The target was an acylphosphatase-like domain-containing protein from unclassified Bacteroidota.

Target sequence: MLMNTMNKHLDIFIEGKLERVDFNFYSQSAAIKFNVNAIYKNGDTRHIEIEVEGSTKNVEAYTNFLKEGALKSHIELFRTEEGIFRNIEGFTSLKVHKEKYGKIKKLLKKYRR

Starting minibinder sequence: SLELYLSSDKYGFSLIGYFDPASGKYILDVKRPDGEKRLAFDTEDAARAVAAEIALEFLAVFLQ

Folding the sequences together gives this model.
């Protein structure tokens, strides 16, 4: 079954100087603002992955808000990748395993150009 | 249905959003270091917009 173009799943990968800012709080506040559901994955103080789902318009607005919003100066790399809709509910924060964190780091490096 | 839970122990902030069937209103219960506030709204969209504004405005104080 093909995913409805009105619904979108986006994987967001962020690298930056995130140790002094509450990016989790910022991301959750944005999710409230744009009425999207998400899983926020803490890698370490420099790497974050967010899976976000909702209407295409809301997901795109959420993503742009994170990229261009108040914490823009703390972001060194920002990349997105479409994924399969998983029916995420609410906003959940998870701790990322070290091996998965290494894969996130490689992906960000791949898209720096 | 509205179910909002946002908190920061570090900054003494919490925001709880829910539908109150007794009043038929969408409620935001907001705690800040300077006090507590309860807001009521006719629609989920209005409550959600104000909740986000409150949270992001509060965070902006600590981003500098």
């Amino acid at each position: 079954m093909l995913m409805n173009t009105m619904n979108k799943h986006l994987d967001i990968f962020i690298e930056g100087k995130l140790e002094r800012v509450d990016f989790n709080f910022y991301s959750q506040s944005a999710a409230i603002k744009f009425n999207v559901n998400a899983i926020y994955k803490n890698g370490d103080t420099r790497h974050i992955e967010i899976e976000v789902e909702g209407s295409t318009k809301n997901v795109e607005a959420y993503t742009n808000f994170l990229k261009e919003g108040a914490l823009k100066s703390h972001i060194e790399l920002f990349r997105t990748e479409e994924g399969i809709f998983r029916n995420i509910e609410g906003f959940t924060s998870l701790k990322v395993h070290k091996e998965k964190y290494g894969k996130i780091k490689k992906l960000l490096k791949k898209y720096r150009r | 249905s509205l179910e909002l839970y946002l908190s920061s122990d570090k900054y003494g902030f919490s925001l709880i959003g829910y539908f109150d069937p007794a009043s038929g209103k969408y409620i935001l219960d907001v705690k800040r270091p300077d006090g507590e506030k309860r807001l009521a709204f006719d629609t989920e969209d209005a409550a959600r917009a104000v909740a986000a504004e409150i949270a992001l405005e509060f965070l902006a104080v600590f981003l500098q």

All structures and outcomes were computed, with each effect judged from a predicted interface and nothing measured in the laboratory.

## R48E

The first variant carried R48E in the binder's helix and ranked lower than the starting design, which remained the template. The arginine had lain against target I32 and N35. Glutamate is shorter and oppositely charged, so it may not have reproduced those contacts, although its placement was uncertain.

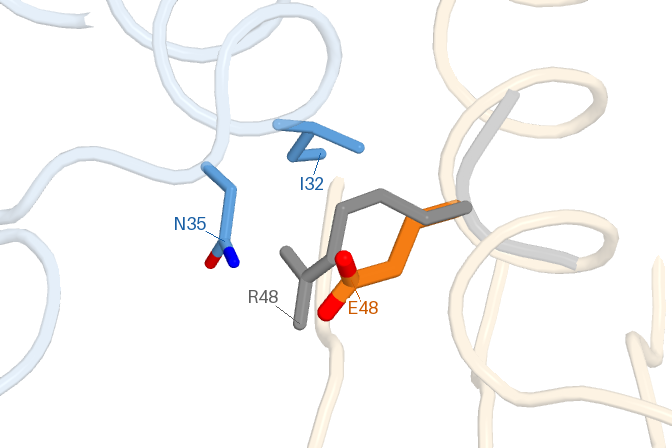
R48E laid onto the template's pose, with the old side chain in gray, the new one in orange and target I32 and N35 in blue. Dashes in these pictures mark polar contacts in a single prediction; a bond that most other predictions lack is treated as absent in the text.

## L59R

With L59R, further along the helix, the modelled interface deteriorated sharply. Leucine had rested on the aromatic rings of target F25 and Y26, whereas the variant found no reliable binding mode. Burying a charge against this hydrophobic patch was probably costly.

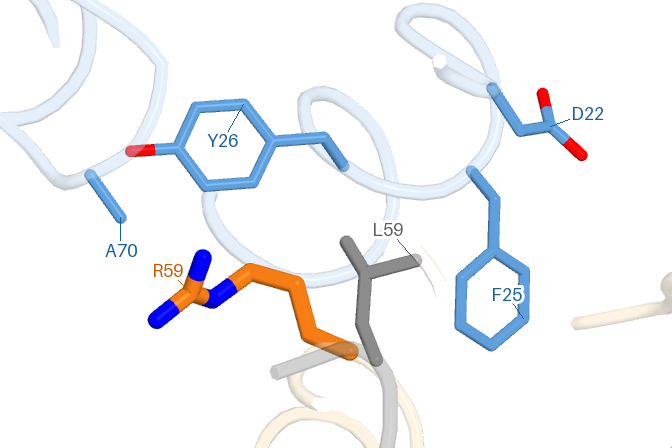
L59R beside target D22, F25, Y26 and A70.

## L63F

The change L63F, in the binder's C-terminal loop, lowered the ranking. The original leucine had met target L71. Phenylalanine is also hydrophobic, which suggests a problem of size or shape, but the predicted complex was too uncertain to confirm this.

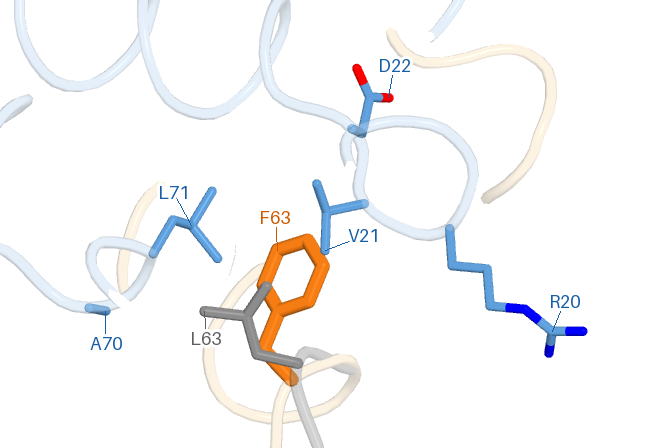
L63F with target R20, V21, D22, A70 and L71.

## S8M

Introducing S8M into the first strand left the ranking about level, and the template was kept. Both serine and methionine contacted target F25. The binder shifted, bringing its Y5 against target I104 and its Y18 against target Y111, but these additions gave no net advantage.

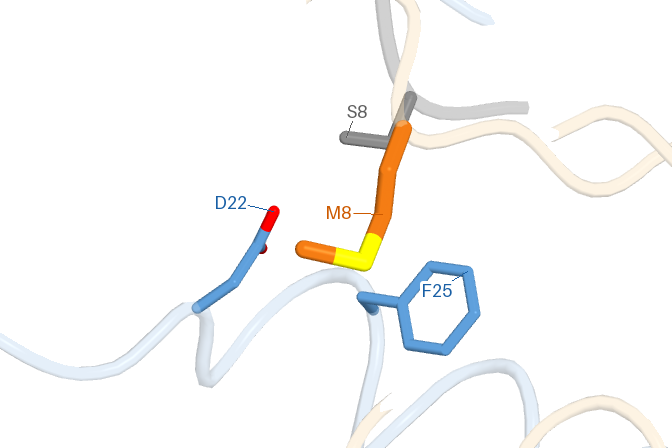
S8M near target D22 and F25, with the old binder laid onto the new pose.

## A55Q

The helix variant A55Q ranked far lower than the template. Alanine had set its methyl group against target F25, and with glutamine the binder could not be placed reliably. A longer side chain may have crowded this close approach, with the added burden of an amide needing hydrogen-bond partners.

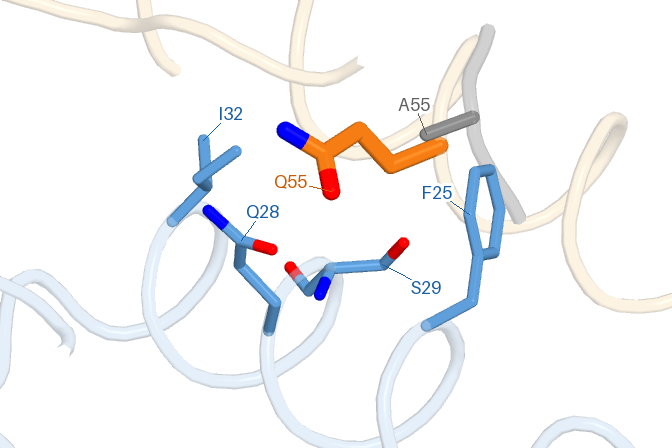
A55Q superposed on the template's pose, among target F25, Q28, S29 and I32.

## R48G

The modelled interface deteriorated with R48G. Glycine removed the side chain that had reached target I32 and N35, and no dependable arrangement emerged. Since glutamate had also fared poorly, arginine's reach probably mattered, though glycine can also destabilize a helix.

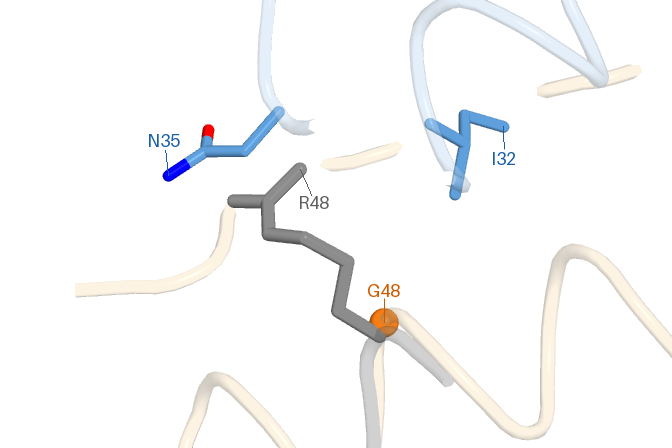
R48G laid onto the template's pose, next to target I32 and N35.

## A55L

Placing leucine in the helix through A55L gave a lower rank. A hydrophobic side chain might be expected to suit target F25, the alanine's partner, yet the docking became uncertain. Polarity alone was therefore unlikely to explain the glutamine result.

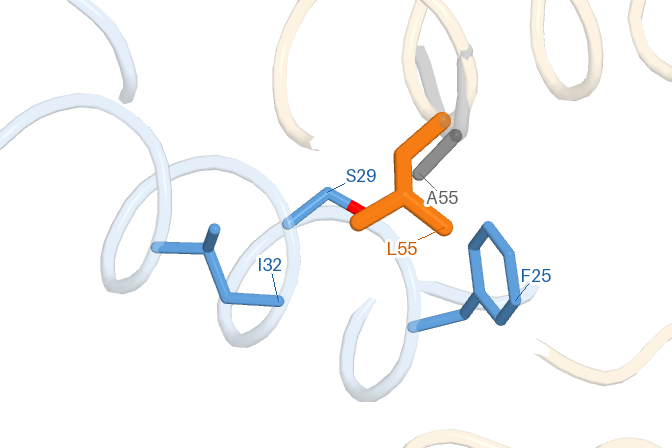
A55L overlaid on the template's pose, with target F25, S29 and I32.

## A55I

The A55I variant also ranked below the template. Alanine's contact with target F25 again gave way to a poorly defined complex. Glutamine, leucine and isoleucine differ in polarity and branching but are all larger than alanine, so limited space was the simplest inference.

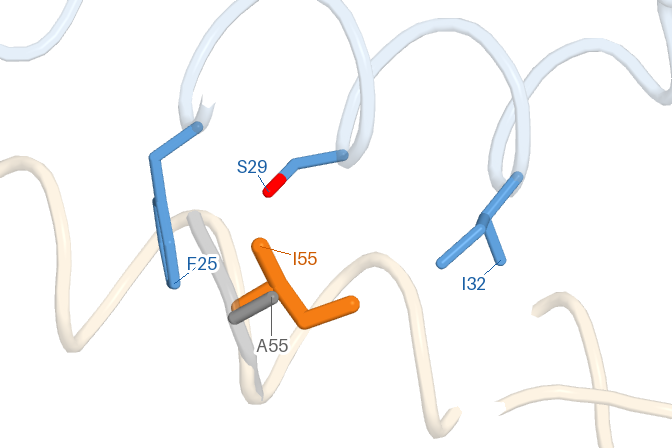
A55I in the template's pose, alongside target F25, S29 and I32.

## L6Y

In the first strand, L6Y made little difference to the ranking and was not retained. Leucine had contacted target F25, Q28 and I32. With the binder docked differently, tyrosine lay against target D22, F25 and H97 and formed a hydrogen bond to D22. The tie thus said little about whether a ring would fit the original site.

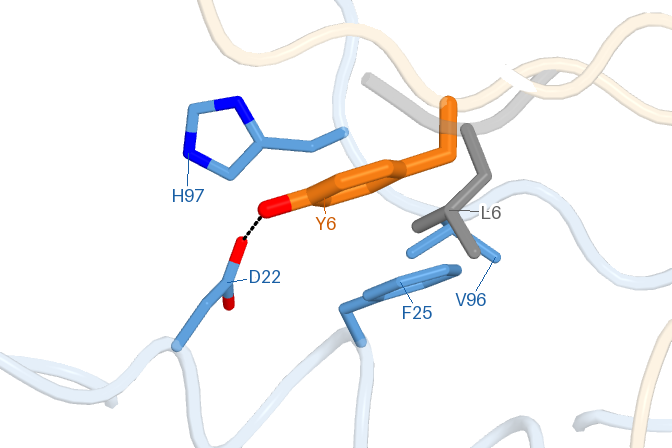
L6Y with target D22, F25, V96 and H97, the old binder laid onto the new pose.

## L6M

At the same position, L6M caused the modelled interface to deteriorate. No well-defined arrangement replaced leucine's contacts with target F25, Q28 and I32. The longer, more flexible methionine may have fitted that site less well despite its similar hydrophobicity.

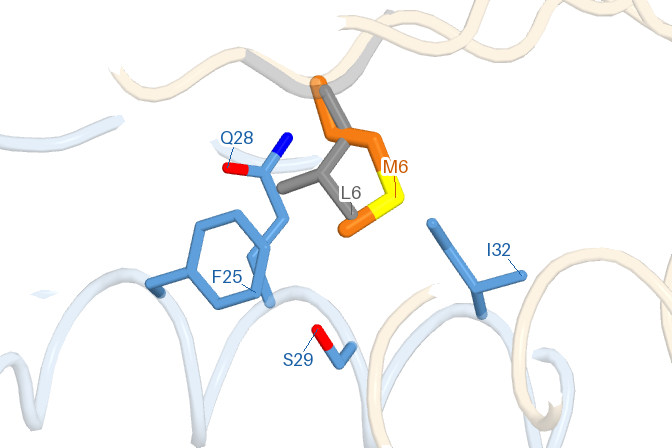
L6M superposed on the template's pose, facing target F25, Q28, S29 and I32.

## P21Q and L56D

A variant combining P21Q in a loop with L56D in the helix ranked far higher and became the template. Binder position 21 had no consistent target contact before or after. L56 had lain against target Y26, S29 and F65, whereas D56 formed a salt bridge with target K33.

The binder also shifted. Its L6 reached target S29, its L15 met target I32, and its E3 came close to the similarly charged target E89. Binder L4 lost target I32, and binder R48 lost both I32 and N35. The salt bridge and repositioning offer a plausible explanation for the gain, but neither change was tested alone, so the credit belongs to the pair.

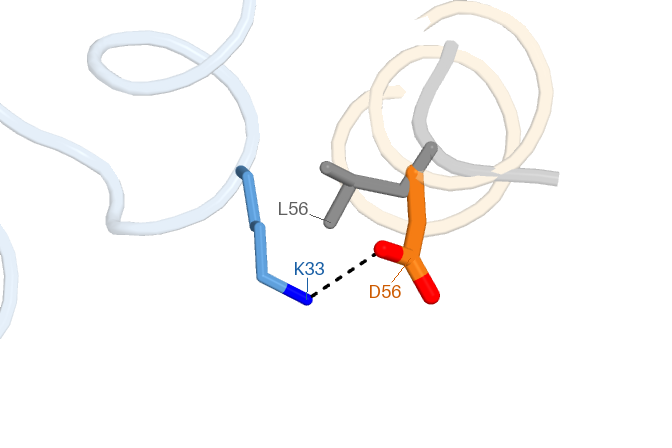
L56D and target K33, with the old binder laid onto the new pose.

## E3N

The modelled interface improved with E3N, near the binder's N-terminus, and the change was carried forward. Glutamate had held a negative charge near target E89, while the neutral asparagine only grazed target G90. The benefit probably came from relieving repulsion, since the new contact was so light.

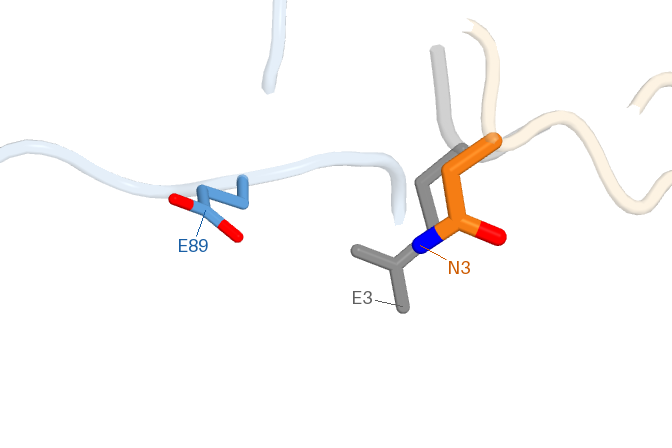
E3N beside target E89.

## Y5A

Trimming a first-strand side chain with Y5A left the rank essentially unchanged, so the template kept its tyrosine. Both residues made a backbone hydrogen bond to target Q28. Such a bond does not require the aromatic ring, which may explain the tolerance.

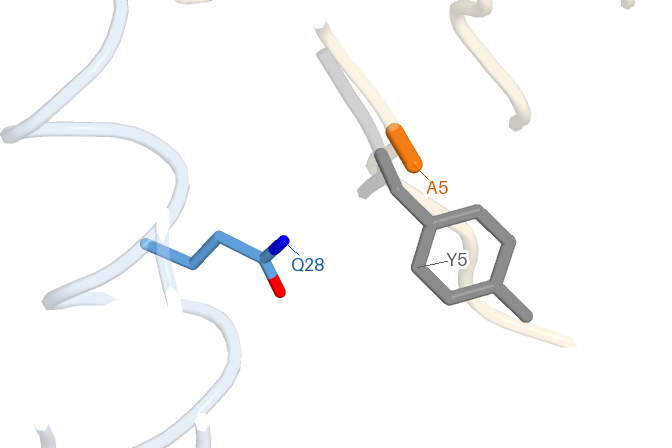
Y5A next to target Q28.

## L6A

The L6A variant ranked higher and became the new template. Leucine had contacted target F25, Q28, S29 and I32, of which alanine kept only F25 and Q28. The backbone hydrogen bond to target Q28 passed from binder Y5 to S7, while Y5 now leaned against that glutamine and binder L4 regained target I32. In the helix, A52 lost target K33 and A55 lost target S29.

A smaller side chain apparently let the strand settle more favorably. That reading fits the earlier variants, in which methionine ranked lower and tyrosine held level only in a different pose.

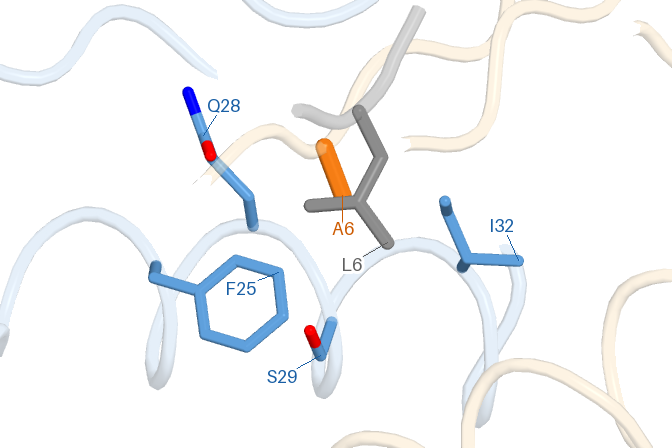
L6A among target F25, Q28, S29 and I32.

## Y11L

With Y11L, in the loop after the first strand, the modelled interface deteriorated greatly. Leucine still touched target F25, as tyrosine had, and binder A55, F62 and L63 gained contacts with target S29, D22 and Y26, respectively. The contacts did not explain the loss, although an aromatic ring may suit F25 better than an aliphatic chain does.

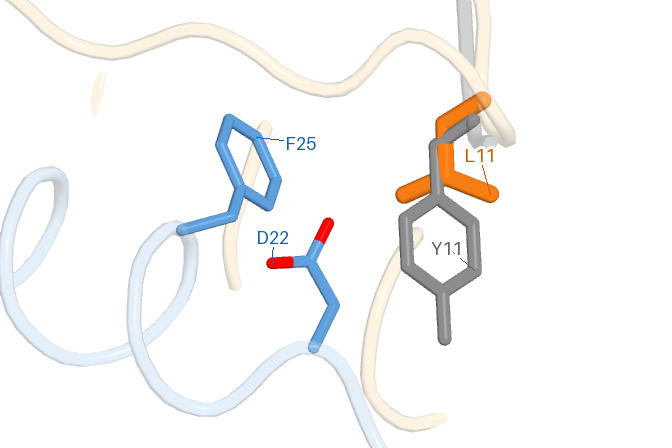
Y11L near target D22 and F25.

## A6H

The first-strand change A6H ranked far below the template. Histidine extended alanine's contacts with target F25 and Q28 to S29 and I32, and hydrogen-bonded to Q28 and S29. Binder Y5 exchanged its packing against target Q28 for the earlier backbone bond, while binder N3 and L4 lost target G90 and I32. Binder A52 and F62 gained target K33 and D22. The ring probably displaced the strand from the position alanine had allowed, at a cost that the new hydrogen bonds did not repay.

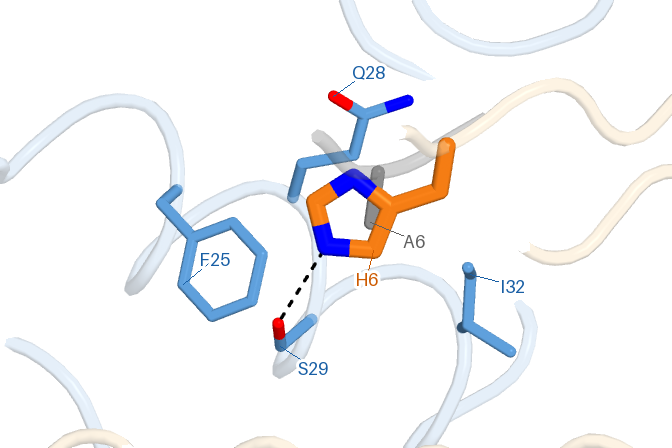
A6H with target F25, Q28, S29 and I32.

## The final design and the target's preferences

The best design carried E3N, L6A, P21Q and L56D. It ranked far higher than the start, and its interface was predicted with confidence.

Final sequence: SLNLYASSDKYGFSLIGYFDQASGKYILDVKRPDGEKRLAFDTEDAARAVAAEIADEFLAVFLQ

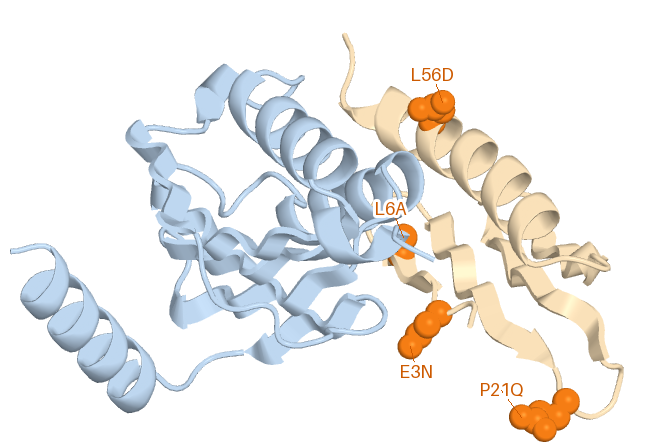
The whole final complex, with the target in pale blue, the binder in pale orange and side chains that differ from the start as orange spheres.

The predictions favored hydrophobic, largely aromatic cover for target F25 and Y26. In the final model, binder Y11, F13, F58 and F62 gathered around target F25, and binder L59 lay against target Y26, S29, K33 and F65. Binder L4, L15 and A55 covered target I32. Polar contacts completed the interface, joining the binder's S7 backbone to target Q28, S8 to target D22, K10 to the backbone of target R20, R48 to target N35 and D56 to target K33.

Among the binder positions varied, the predictions favored alanine at 6, tyrosine at 11, a neutral residue at 3 and aspartate at 56, the last tested only together with P21Q. They also favored arginine at 48, alanine at 55 and leucine at 59 and 63, although these were examined only before the binder shifted. They disfavored bulk at 6 or 55, arginine against the target's aromatic patch, leucine in place of the ring at 11, and a negative charge beside target E89.